Minibinder mutations against Rickettsia conorii RC0042

The target was the SCO2-like protein RC0042 from Rickettsia conorii.

Target sequence: MRNNKNQMYIIKIFIALAMITGIIFLCLLYSSLTPSKLKIGVKTSNMDDSPKIKFTLIDQEGKKFDSTHLQGHLSLIYFGTTYSLYDNQTLKRVEDIIKILKKENILVQVVFITLDSEHDTSEVLKKYLEKIDDNFIGLTGRVEDIEQLADQFKVFFYTSKIFDVKTNKYELQHSNFVYLISSQGKFLKHYYLGLPKNG

Starting binder: SEAKQARLEEVFRQIAALELRDAAQQDSFIGALVRAYRGDLEGLGPPKYSPEDEARFQALRAEFHQLKRELAAQ

Folding the sequences together gives this model.
């Protein structure tokens, strides 16, 4: 029979190895259970819920403007053209309202999106908006990108057969709402700023 | 075709008429801006049509987009 000292050393070594093995196993198990794919911190700390609006367009300075630029701002979005008298009057009414709200420290970002990007280039938008409010953002882009964005907002538009001699263009008919967007970039509600005229 | 263009314009008018009925029930625009700026989003949401009007809106929307695609392909 071997003596108690050797047997006691063997038992202590076994317990120590079991504890180290157990610790290693728990570390490996913890690493395998860590949800690195669920950790979306690179993209997500500003995520409220997923934004419903997604687009990339070009602003009046020729810079990219995408849907992430709506985050952190209460926004009004309006779709129209630079050559429409009605759209011009609507933007001027919006400008009057936001000036009043600015005096009360209520800041509203205004985004004008052209429905006729072939006519309304960045340079055209810049000159147009300078006459209304320099702080308004004007967006243009590819026809396909405008169509996709209008569809996300349920904006209906088409070119009618009515020729307007003042603009030398066929009239573009469109939905005449102003769209309210939350600071998380979500669509909230749309509004008429005035009742539609007859005809 | 001329018939498709005329139908597109009629569908647009029917959509606009539906949207105008909903818009007559809208809350204050300025009030909504103030509330939304302060984070009070209660009662702010997309138009809420009756089930019949919602079905009609979706049918009209689908027809509008189909006609527009067909006209662009010509």
């Amino acid at each position: 029979m071997r003596n108690n000292k050797n047997q006691m050393y063997i038992i202590k070594i076994f317990i120590a190895l079991a504890m180290i093995t157990g610790i290693i196993f728990l570390c490996l198990l913890y690493s395998s259970l860590t949800p690195s794919k669920l950790k979306i911190g690179v993209k997500t700390s500003n995520m409220d819920d997923s934004p419903k609006i997604k687009f990339t367009l070009i602003d009046q300075e020729g810079k990219k403007f995408d849907s992430t630029h709506l985050q952190g701002h209460l926004s009004l979005i309006y779709f129209g053209t630079t050559y429409s008298l009605y759209d011009n009057q609507t933007l001027k009414r919006v400008e009057d309202i936001i000036k009043i709200l600015k005096k009360e420290n209520i800041l509203v970002q205004v985004v004008f999106i052209t429905l006729d990007s072939e006519h309304d280039t960045s340079e055209v938008l810049k000159k147009y908006l300078e006459k209304i409010d320099d702080n308004f953002i004007g967006l243009t882009g590819r026809v396909e990108d405008i169509e996709q964005l209008a569809d996300q907002f349920k904006v209906f538009f088409y070119t009618s057969k009515i020729f307007d001699v003042k603009t030398n263009k066929y009239e573009l008919q469109h939905s005449n709402f102003v769209y309210l967007i939350s600071s998380q970039g979500k669509f909230l509600k749309h509004y008429y700023l005035g009742l539609p005229k007859n005809g | 075709s001329e018939a498709k263009q005329a139908r597109l314009e009629e569908v647009f008018r029917q959509i606009a008429a539906l949207e105008l009925r909903d818009a007559a029930q809208q809350d204050s625009f300025i009030g909504a801006l103030v509330r939304a700026y302060r984070g009070d989003l209660e009662g702010l949401g997309p138009p809420k049509y009756s089930p019949e009007d919602e079905a009609r809106f979706q049918a009209l929307r689908a027809e509008f987009h189909q006609l527009k695609r067909e006209l662009a392909a010509q």

All structures were computer models, and binding effects were predicted from them rather than measured.

Step 1. With V34F, binding was predicted to be comparable to that of the starting design, which remained the reference. Valine and phenylalanine at this helix 2 position both rested against target I106, so the larger ring apparently added little useful hydrophobic contact.

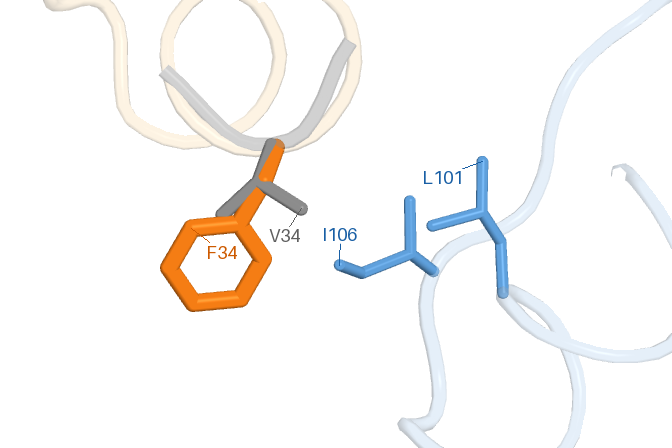
V34F beside target L101 and I106, with the old side chain gray, the new one orange and target residues blue. Here and below, any dashes link polar atoms that lie close in one sampled model; only those that persist from model to model count as bonds in the text.

Step 2. For I15F, Q26F and D27V together, the computed verdict was greatly worsened binding. The binder shifted: position 15 left target F156, and positions 26 and 27 left target Y191, with F26 moving onto target I20, R93 and I97 and V27 onto target I23. Valine could not reproduce the aspartate's salt bridge to target K189 or its hydrogen bond to target Y191, but no single mutation could be blamed. None was kept.

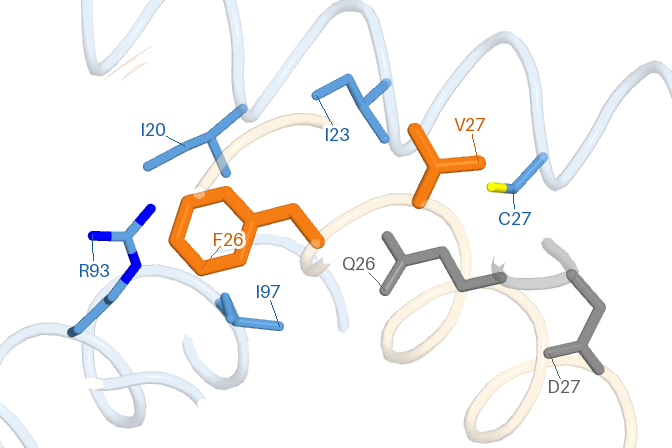
Q26F and D27V with target I20, I23, R93 and I97, the old binder overlaid on the new pose.

Step 3. Under A32S, L33I and H65K, predicted affinity hardly moved, and the reference stood. In helix 2, the serine hydroxyl added a hydrogen bond to target Y191, while isoleucine kept target L76 and L101 but lost V108. In helix 3, lysine replaced a hydrogen bond to target D151 with a salt bridge. Gains and losses may have cancelled.

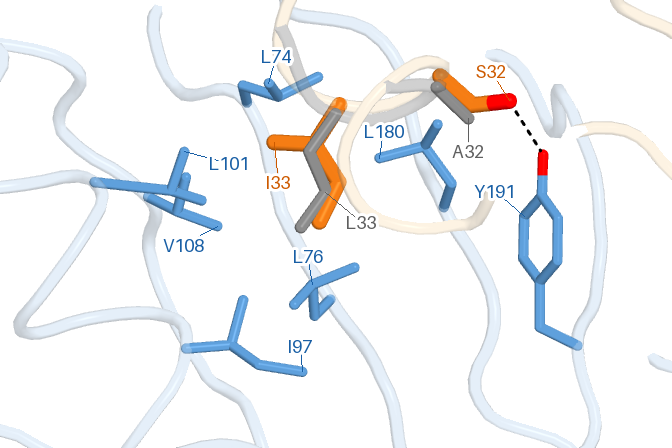
L33I and A32S among target L76, L101, V108 and Y191.

Step 4. Engineering in F64Y gave the target a tighter predicted partner, which became the reference. This helix 3 ring stayed on target F156, left Y158 and gained a hydrogen bond to the target F157 backbone. Binder H65 also settled against target D151. Pairing a hydroxyl with an accessible backbone group plausibly helped in this background.

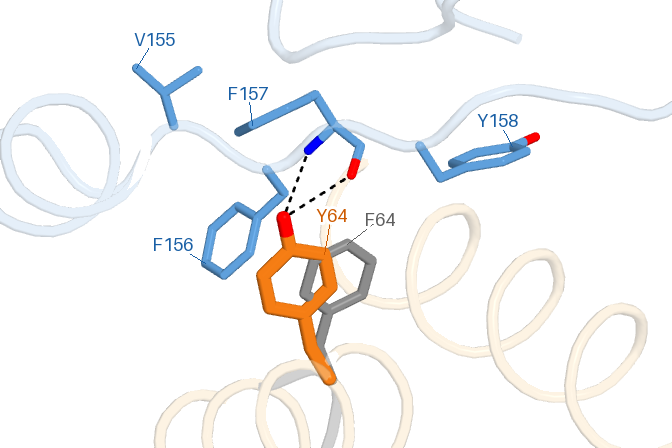
F64Y alongside target V155, F156, F157 and Y158.

Step 5. The modelled affinity conferred by E19Q, D22L and G45H slightly exceeded that of the reference, and all three were carried forward. In helix 1, E19 had rested only on target F177; the neutral glutamine also reached target F156 and made backbone-mediated hydrogen bonds with target K154 and H190. Position 22 still only grazed target H190, and loop position 45 lost its backbone hydrogen bond to target L188. Binder A24 gained one to target H190, while binder D27 lost its bonds to target K189 and Y191. Glutamine's own contribution was not isolated.

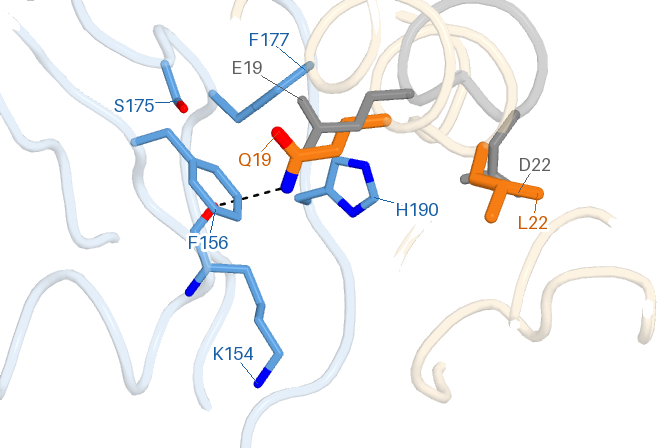
E19Q and D22L with target K154, F156, F177 and H190, the old binder overlaid on the new pose.

Step 6. The A55E, Y64F and Q74E variant and the reference were predicted to bind about the same, so the variant was set aside. Positions 55 and 74 had no lasting target contact before or after. Phenylalanine exchanged the tyrosine's hydrogen bond for contact with all of target F156, F157 and Y158, possibly an even trade.

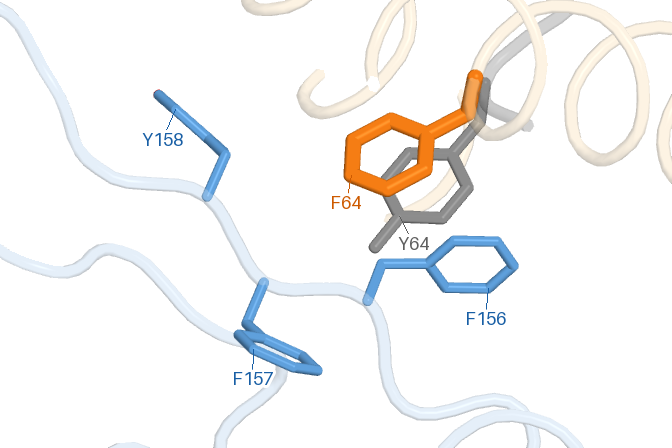
Y64F against target F156, F157 and Y158.

Step 7. With L44G, binding was expected to be far poorer, and the mutation was dropped. The loop leucine had lain against target L188 and K189, whereas glycine only brushed the surface. Binder A23 and A24 also lost contacts with target F177, H190 and Y191. Removing the side chain probably cost a hydrophobic anchor and loosened the loop.

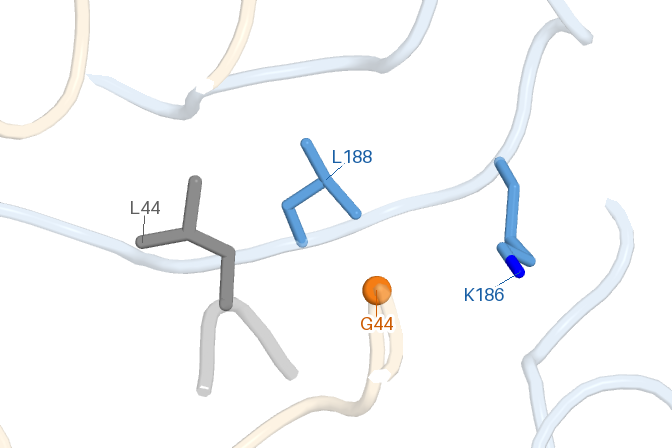
L44G near target K186 and L188, the old binder overlaid on the new pose.

Step 8. For Q5W, L20I and L44D, the predicted verdict was worsened binding, leaving the reference in place. In helix 1, tryptophan stayed against target K161 but lost glutamine's hydrogen bond to the target T159 backbone, while isoleucine touched target F177 as well as Y192. Aspartate gave up the leucine's hold on target L188 and K189. That loss echoed step 7, although the other mutations may have contributed.

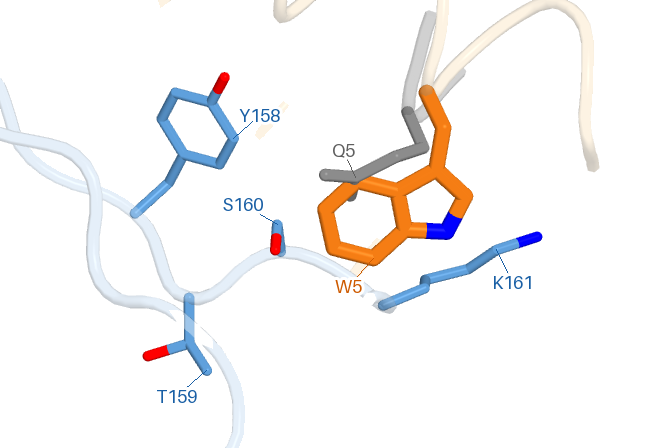
Q5W beside target Y158, T159, S160 and K161.

Step 9. Under L20I alone, computed affinity stayed about level, and leucine was retained. The side chain swapped target Y192 for F177, one aromatic neighbor for another. This suggested that the setback in step 8 came mainly from Q5W, L44D or both.

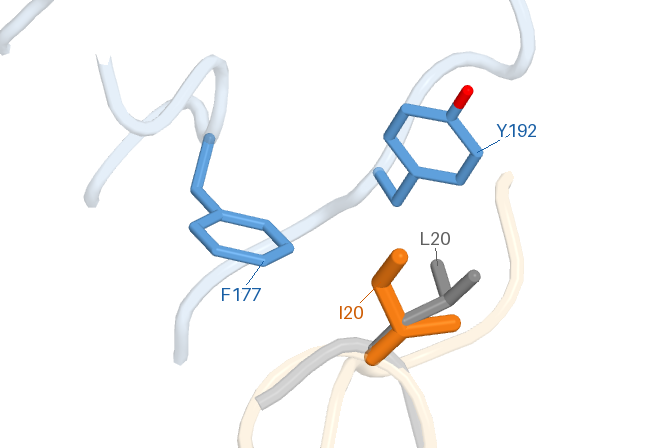
L20I with target F177 and Y192.

Step 10. Introducing S28M, P47V and Y64W made the binder a slightly looser partner in the prediction, and none was adopted. Position 28 remained at the fringe of target Y191, and valine lost the loop proline's contact with target H190. Tryptophan covered target F156, F157 and Y158 without the tyrosine's hydrogen bond, while binder Q5 lost its bond to target T159. The small cost could not be assigned to one mutation.

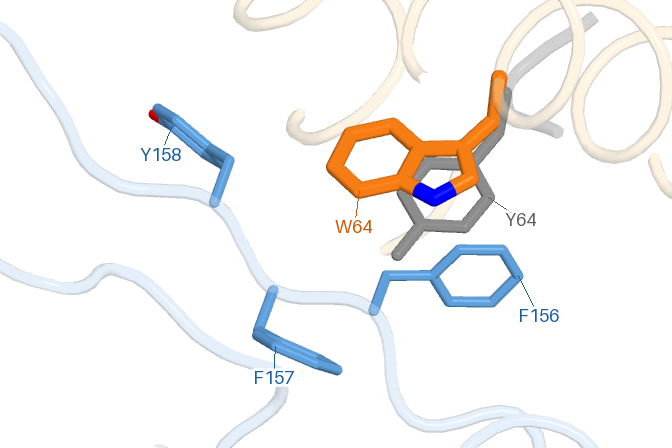
Y64W against target F156, F157 and Y158.

Step 11. The predicted affinity conferred by Q19E, Y49F and Y64F roughly equalled that of the reference, which was kept. Glutamate held only target F177, loop position 49 stayed off the interface, and F64 again lay along target F156 to Y158. Either glutamine's hydrogen bonds were worth little, or the other mutations made up for them.

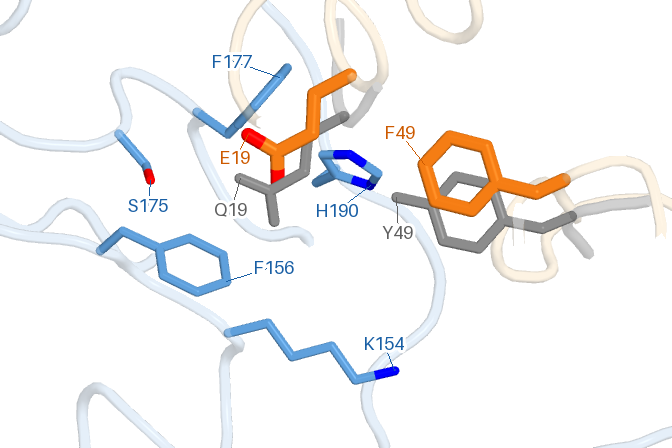
Q19E and Y49F, shown with target K154, F156, F177 and H190.

Step 12. Set against the reference, the P46R variant was modelled to bind about equally and was not taken forward. Arginine replaced proline's contact on target F187 with one on M47, and the new residue hydrogen-bonded to target S50 and the L188 backbone. Binder D27 regained its salt bridge to target K189, but contacts lost by binder A23 and A24 may have offset these gains.

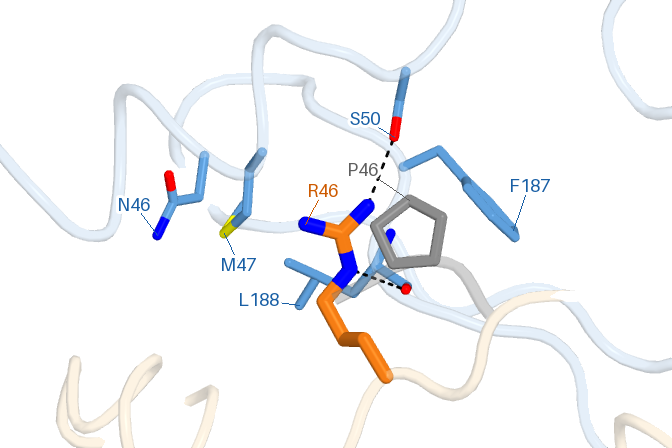
P46R with target M47, S50, F187 and L188, the old binder overlaid on the new pose.

Step 13. With Y49F, Y64F and Q74E, binding was predicted to be slightly better, and this variant became the reference. Positions 49 and 74 made no consistent target contact. F64 traded the tyrosine's hydrogen bond for broader aromatic packing, binder H65 reached target F156, and binder P47 left target H190. The same change at position 64 had accompanied level outcomes in steps 6 and 11, so the contacts did not clearly explain the gain.

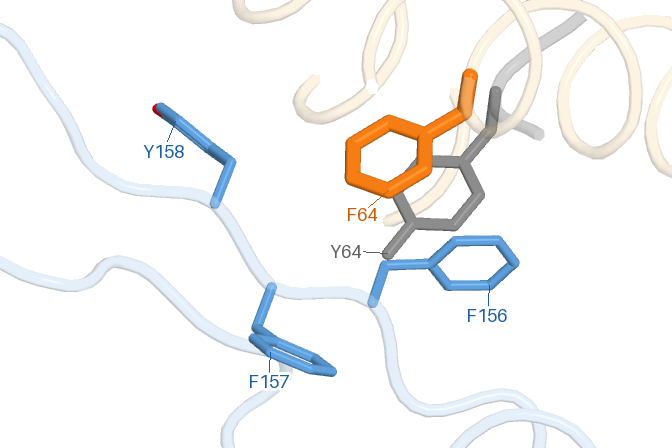
Y64F beside target F156, F157 and Y158.

Step 14. For E9I, the computed verdict was steady binding, and glutamate stayed. Both side chains leaned from helix 1 onto target Y158, suggesting that this contact did not depend on charge.

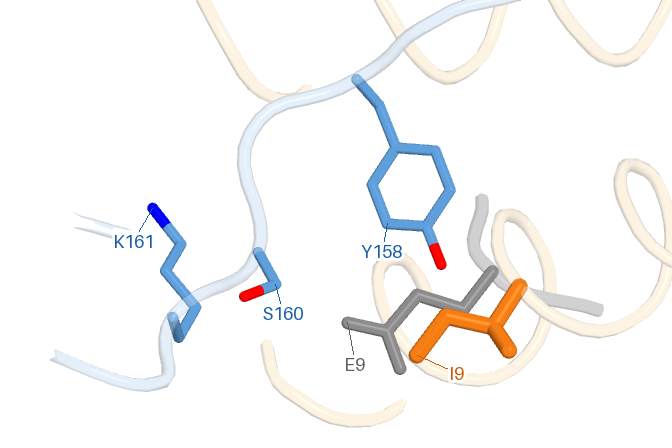
E9I near target Y158, S160 and K161.

The best design came from step 13 and was predicted to bind far better than the start. It carried E19Q, D22L, G45H, Y49F and Q74E, with position 64 back at phenylalanine.

Final binder: SEAKQARLEEVFRQIAALQLRLAAQQDSFIGALVRAYRGDLEGLHPPKFSPEDEARFQALRAEFHQLKRELAAE

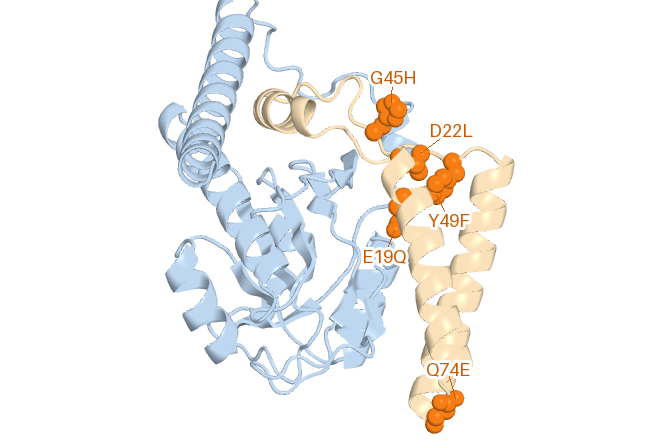
The final complex, with the target pale blue, the binder pale orange and side chains that differ from the start as orange spheres.

The predictions favored a binder that covered two target surfaces with hydrophobic side chains. Binder L8, F12, I15, F57 and F64 gathered around target F156 and Y158, while binder F29, I30, L33 and Y37 covered the patch containing target L74, L76, I97, L101 and I106. Most of these were never varied, so their roles were inferred from contacts. Position 64 suited phenylalanine or tyrosine, depending on the background, and the clearest single preference was for leucine at 44, against target L188 and K189.

Polar side chains completed the favored interface: binder Q5, Q19 and K68 bonded to the target backbone, and binder R61 and H65 paired with target D151. Binder positions 9, 20, 34 and 46 tolerated the replacements tried without benefit. The predictions argued against glycine and probably aspartate at 44, and against combining a bulkier residue at 15 with hydrophobic replacements at 26 and 27.